# Editing a minibinder against an archaeal ferredoxin-type protein

A tyrosine in a helix of the target stood out at this site, with binder side chains gathered around it in the starting model. The target was a 4Fe-4S ferredoxin-type domain-containing protein from a Candidatus Bathyarchaeota archaeon, and the binder was a 91-residue minibinder. Every structure and binding effect described here was computed, not measured.

Target sequence: MSNRLIFKTRTCEVIIDYDKCIAPKCRFTCVKADRLYGRSILKIADGKPVLAVSMDEASRICNECLACEIHCEWSGGKAVKVVVPL

Starting binder: SREELKRRIRRILKKFYESSFQDNSDGSVKLIVDGEEYNLSKSFAAFVKRNHENPFERRAKEGSPKDLELFKEARTDTIAEKIVDHIEQQQ

Structure prediction before any mutation:
């Protein structure tokens, strides 16, 4: 089912599962982490984390720092997963 | 066990990367853990190499040194977990 945001990066795929996402309760920890360690590809819209850029732009500029996944694991709903292809 | 393998890979990522990750001519990588050899696919090897080169931003004014250290440790742990997952998926 499509209650997810999925976007490609250079070597990975990032999945945000909105069924697990507890934003705003986590205070958008994934968006803040992306601002601190990443390339600011996420933003807040309609109470949830979304892309601030096109999927093509995200795939070019994402630095694959894993900060969004890690901070969501720490302080969020564990909704953000970075998947590495086989 | 899975947890022991992960712990050894974490150590390799921190201290022994150059000697333990050996490039193959086809772009895949041989990972050596205490004499055991594991194959990492070409695409997975690209992920590990990019992350070893430390490709993240740090806004010097926005974070503390302690938060950065915690993030670096968590990042290494996460990469090790993904390597273990990759190895297990090739079983």
């Amino acid at each position: 089912m499509s209650n997810r945001l999925i976007f490609k990066t250079r070597t990975c795929e990032v999945i945000i599962d909105y069924d697990k996402c507890i934003a705003p309760k986590c205070r958008f920890t994934c968006v803040k982490a992306d601002r601190l360690y990443g390339r600011s590809i996420l933003k807040i819209a309609d109470g949830k984390p979304v892309l601030a850029v096109s999927m093509d732009e995200a795939s070019r500029i994402c630095n694959e720092c894993l900060a969004c996944e890690i901070h969501c694991e720490w302080s969020g709903g564990k909704a953000v997963k970075v998947v590495v292809p086989l | 066990s899975r947890e022991e393998l992960k712990r050894r890979i974490r150590r390799i990522l921190k201290k022994f990367y150059e000697s333990s990750f050996q490039d193959n001519s086809d772009g895949s990588v041989k990972l050596i853990v205490d004499g055991e050899e594991y194959n990492l696919s070409k695409s997975f090897a690209a992920f590990v190499k990019r992350n070893h080169e430390n490709p993240f931003e740090r806004r010097a004014k926005e974070g503390s040194p302690k938060d950065l250290e915690l993030f670096k440790e968590a990042r290494t742990d996460t990469i090790a977990e993904k390597i273990v997952d990759h190895i297990e998926q090739q079983q």

Edits were made to the binder, and each mutant was compared with the current lead, initially the starting design.

## F47M

Binder F47, in helix 2, rested against target C12, L66 and V84. The methionine mutant underperformed in silico. M47 kept only C12, and binder E57 and R75 lost backbone hydrogen bonds to the target. A flexible chain probably covered this nonpolar patch less well than a ring.

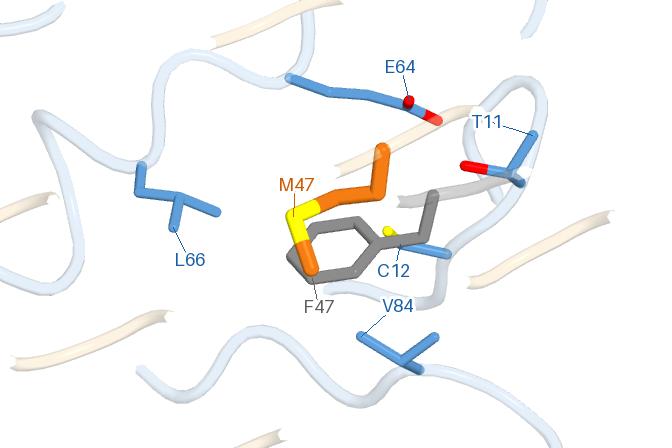
Binder F47M beside target C12, L66 and V84, with the old side chain gray, the new one orange and target residues blue. Only one of the repeated predictions is pictured each time, with dashes for its possible hydrogen bonds; the text goes by what most predictions agree on, which may be fewer bonds.

## F47T

Next, small, polar threonine replaced the same ring between target C12, L66 and V84. This was a poorer predicted binder. T47 retained C12 and V84 and hydrogen-bonded to target T11, which apparently did not compensate for losing L66.

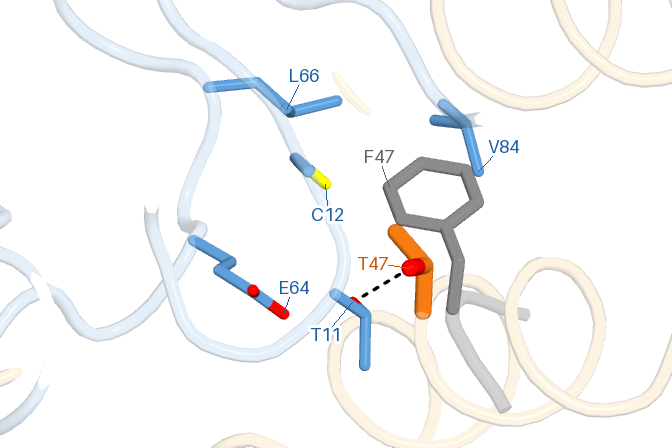
Binder F47T with target T11, C12, L66 and V84.

## F44I

Binder F44, a turn earlier in helix 2, leaned on target V84. Isoleucine left predicted binding about the same and was not kept. I44 still met V84, suggesting that this contact did not require an aromatic ring.

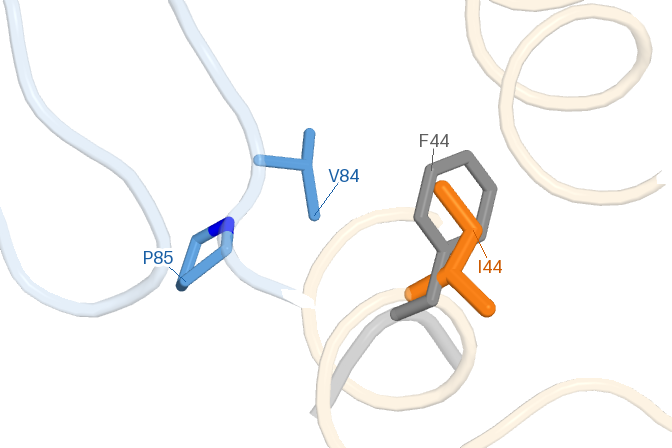
Binder F44I near target V84 and P85.

## F47R

Arginine brought a positive charge to binder position 47, where phenylalanine touched target C12, L66 and V84. The edit was predicted to destabilize the complex severely. R47 reached T11, C12 and V84 and formed a salt bridge with target E64, but lost L66. Placing a charge against nonpolar surface probably cost more than the bridge returned.

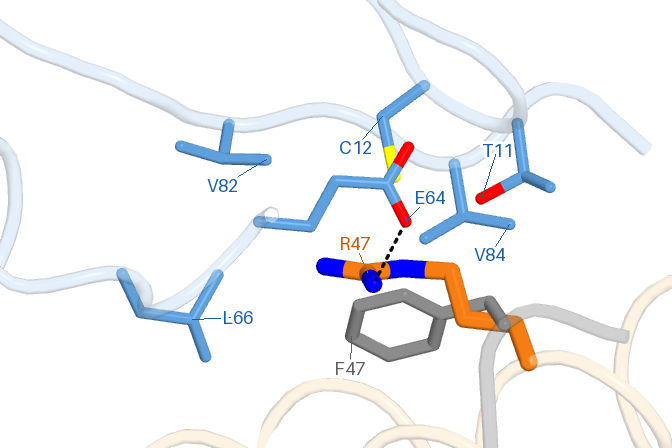
Binder R47 in place of F47, among target T11, C12, E64, L66 and V84.

## N51Q

Binder N51, in helix 2, only grazed target E64 and L66. The glutamine mutant outperformed the starting design in silico and became the current lead. Q51 hydrogen-bonded to the E64 backbone and lay against L66, although binder I79 loosened its contact with that leucine. The extra methylene likely gave the amide the reach it needed.

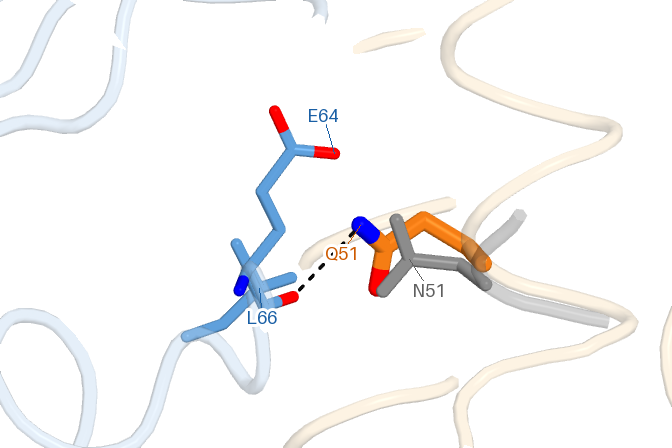
Binder N51Q beside target E64 and L66.

## F56W

On the N51Q background, tryptophan replaced binder F56, a loop residue lying against target Y37 and C65. Predicted stability was essentially unchanged, and the current lead stood. W56 met the same partners, so the larger ring seemed to add little.

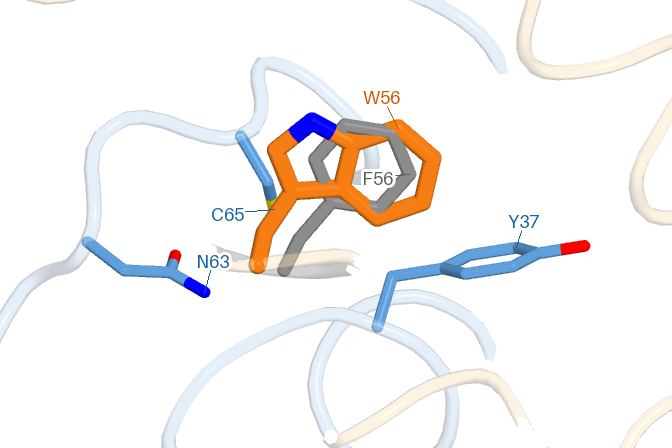
Binder F56W with target Y37 and C65.

## D67E

Binder D67, in helix 3, brushed target Y37. Lengthening it to glutamate gave a comparable predicted binder, which was not retained. E67 remained just as marginal to the interface.

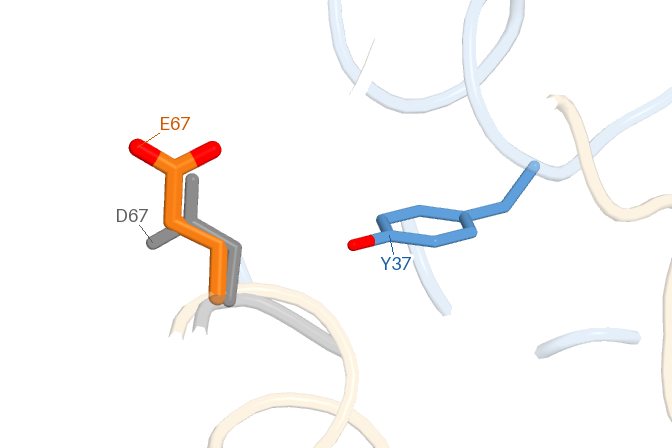
Binder D67E near target Y37.

## F47L

Leucine offered an aliphatic substitute for binder F47 against target C12, L66 and V84. It underperformed the current lead in silico. L47 merely skimmed E64, L66 and V84, and binder Q51 lost its hydrogen bond and its L66 contact. Hydrophobicity alone was apparently insufficient.

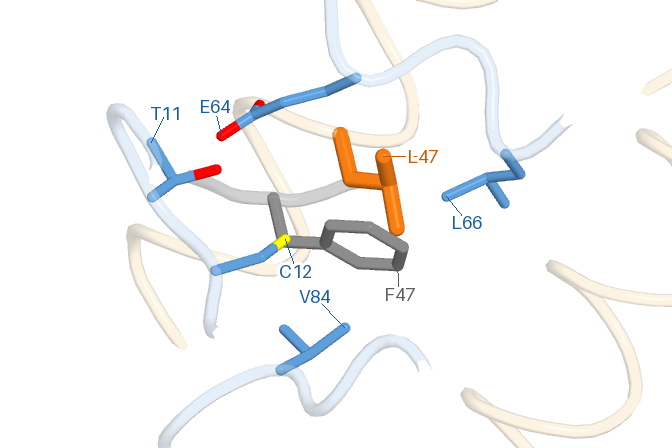
Binder F47L among target C12, E64, L66 and V84.

## I79V

In the current lead, binder I79 of helix 3 made only glancing contact with target L66. Valine performed about equally in silico and was set aside. Its contact was similarly faint, so the missing carbon had probably contributed little.

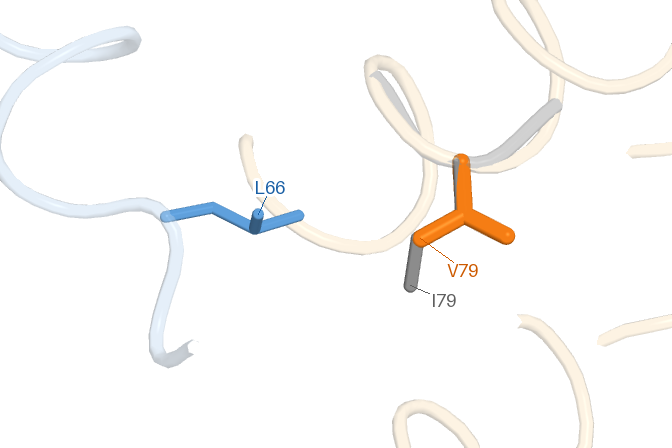
Binder I79V beside target L66.

## H86T

Farther along helix 3, binder H86 lightly touched target L86 in the current lead. Replacing it with threonine was predicted to destabilize the complex. T86 had no lasting contact with the target, though so faint a loss does not fully explain the result.

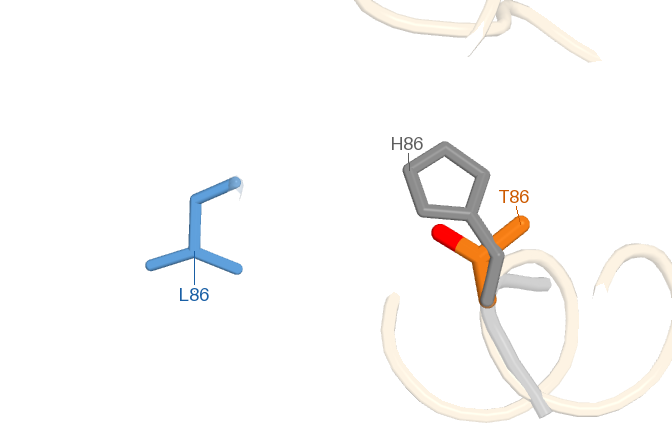
Binder H86T near target L86.

## F56V

Valine removed the ring of binder F56 from target Y37 and C65. The mutant was on a par with the current lead in silico and was not adopted. V56 kept Y37 but lost C65, while binder R59 gained contacts with target Y37 and G38, perhaps compensating.

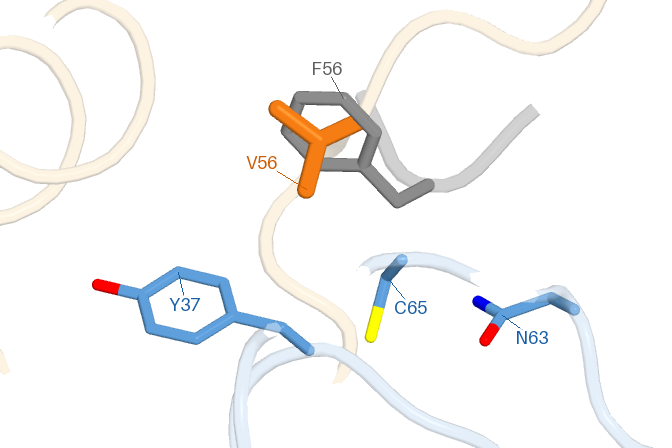
Binder F56V with target Y37 and C65.

## F47I

Isoleucine put a β-branched side chain where binder F47 met target C12, L66 and V84. This was a much poorer predicted binder. I47 touched C12 and E64 but neither L66 nor V84, and binder Q51 lost its hold on E64 and L66. A poor fit to the patch probably disturbed the neighboring contacts too.

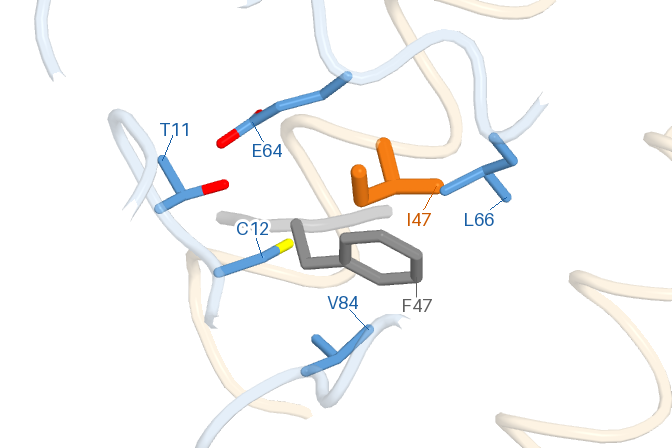
Binder F47I among target C12, E64, L66 and V84.

## P55G

Binder P55, in the loop, sat against target N63. Glycine made no appreciable difference to predicted stability, so proline stayed. G55 scarcely reached N63, suggesting that neither this packing nor proline's rigidity mattered much.

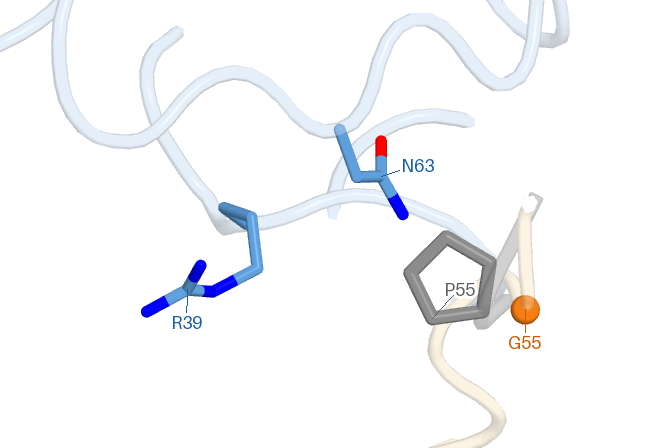
Binder P55G near target R39 and N63.

## F47Y

Tyrosine added a hydroxyl to the binder F47 ring that contacted target C12, L66 and V84. The mutant underperformed in silico. Y47 kept C12 and V84 but exchanged L66 for P85, possibly because accommodating the hydroxyl shifted the ring.

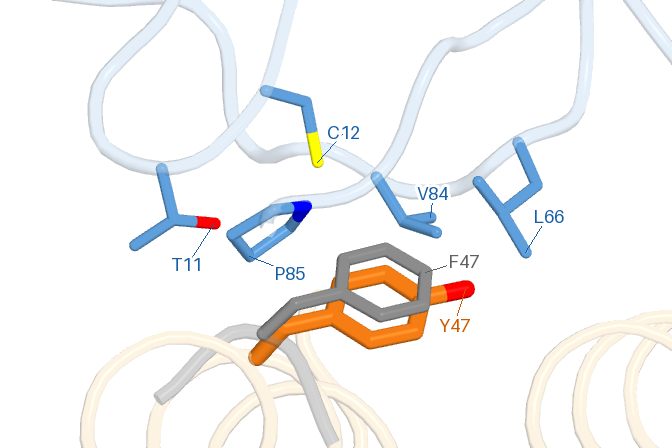
Binder F47Y with target C12, L66, V84 and P85.

## F44D

Aspartate replaced binder F44 against target V84. The edit was predicted to destabilize the complex. D44 hardly met the valine. Since isoleucine had been tolerated, the likely problem was a short, charged group facing nonpolar surface.

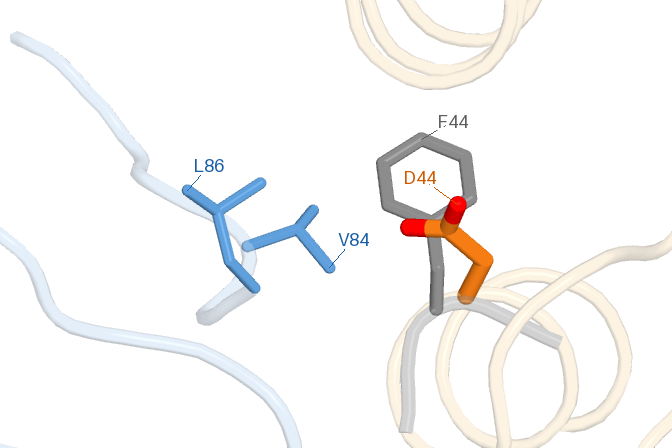
Binder F44D near target V84 and L86.

## F47M with Q51

Methionine again replaced binder F47 at target C12, L66 and V84, now with Q51 present. The result was a poorer predicted binder than the current lead. This time M47 held only V84, and Q51 lost L66. In neither background did methionine span the patch, which probably explained both outcomes.

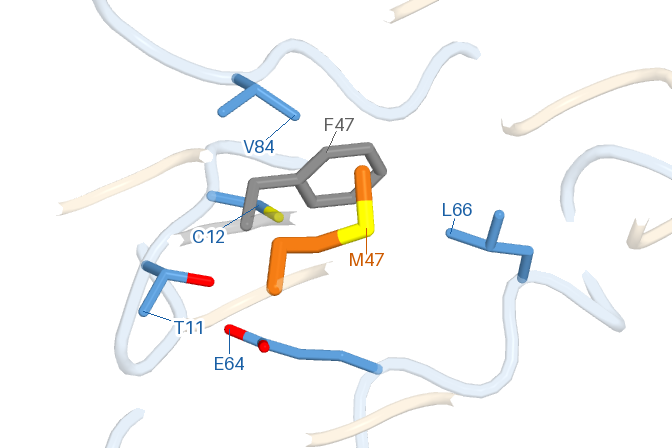
Binder F47M with target C12, E64, L66 and V84.

## N54D

Binder N54, in the loop, had no persistent target partner. Aspartate gave an equivalent predicted binder and was not carried forward. D54 also stayed clear of the target, presumably leaving its charge with little to influence.

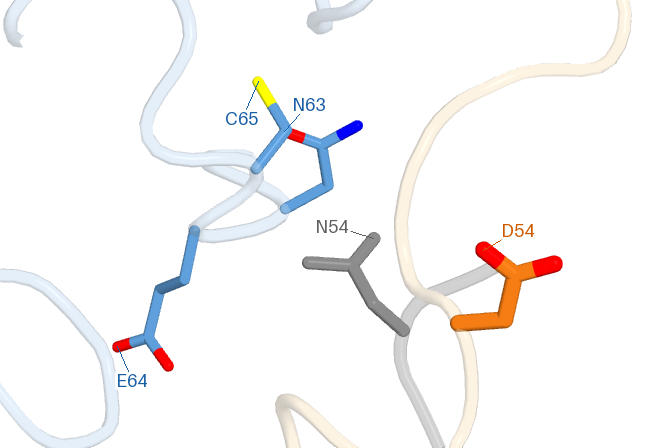
Binder N54D near target N63, E64 and C65.

## R50H

Binder R50, in helix 2, lay against target E64 and formed a salt bridge with it, but also sat close to the like charge of target R10. Histidine was predicted to stabilize the complex, and this mutant became the current lead. H50 nestled against R10 and E64 and hydrogen-bonded to both. A largely neutral imidazole can donate and accept hydrogen bonds, so it probably suited both partners while relieving the repulsion.

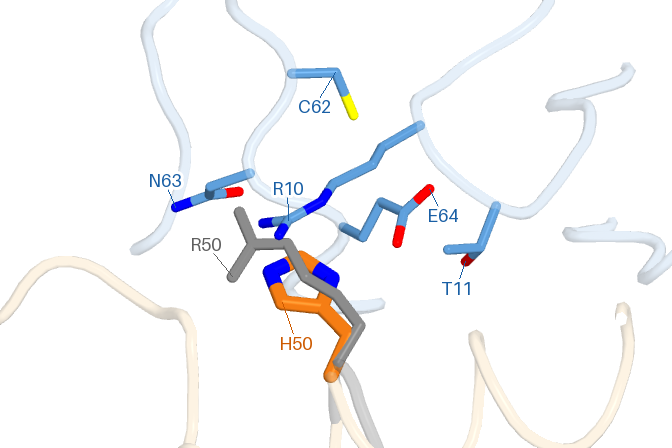
Binder R50H with target R10 and E64.

## What the predictions favor

The best design carried N51Q and R50H. It outperformed the starting design in silico, and its interface was modelled with confidence.

Final binder: SREELKRRIRRILKKFYESSFQDNSDGSVKLIVDGEEYNLSKSFAAFVKHQHENPFERRAKEGSPKDLELFKEARTDTIAEKIVDHIEQQQ

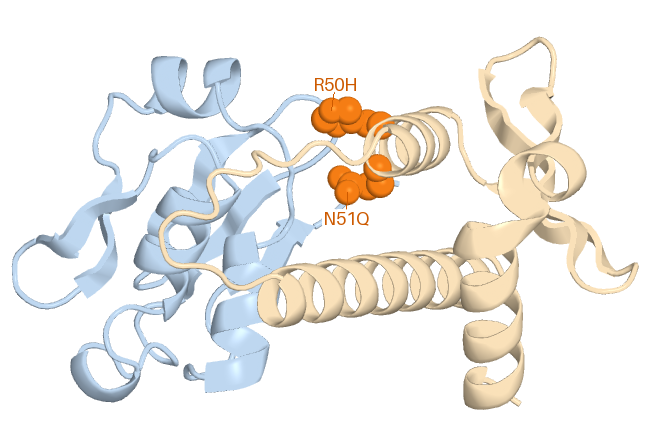
The whole final complex, with the target pale blue, the binder pale orange and the side chains that differ from the start as orange spheres.

The predictions favored phenylalanine at binder position 47, spanning target C12, L66 and V84. Every substitute weakened predicted binding and lost firm contact with L66, with arginine and isoleucine faring worst. Nearby, they favored a nonpolar residue at 44 against target V84, glutamine at 51 to reach the target's E64 backbone and L66, and histidine at 50 between target R10 and E64. Histidine was also preferred to threonine at binder position 86, for unclear reasons.

Binder positions 54, 55, 56, 67 and 79 tolerated the edits tried, without gain. Other contacts in the final model went untested: binder F71, A74 and R75 around target I70, and salt bridges from binder E57 to target R39 and from binder K82 to target E69.

On these predictions, a binder should cover the nonpolar patch with a well-fitting ring and meet its polar rim with neutral hydrogen-bonding groups, avoiding charge against the patch and a positive side chain beside target R10.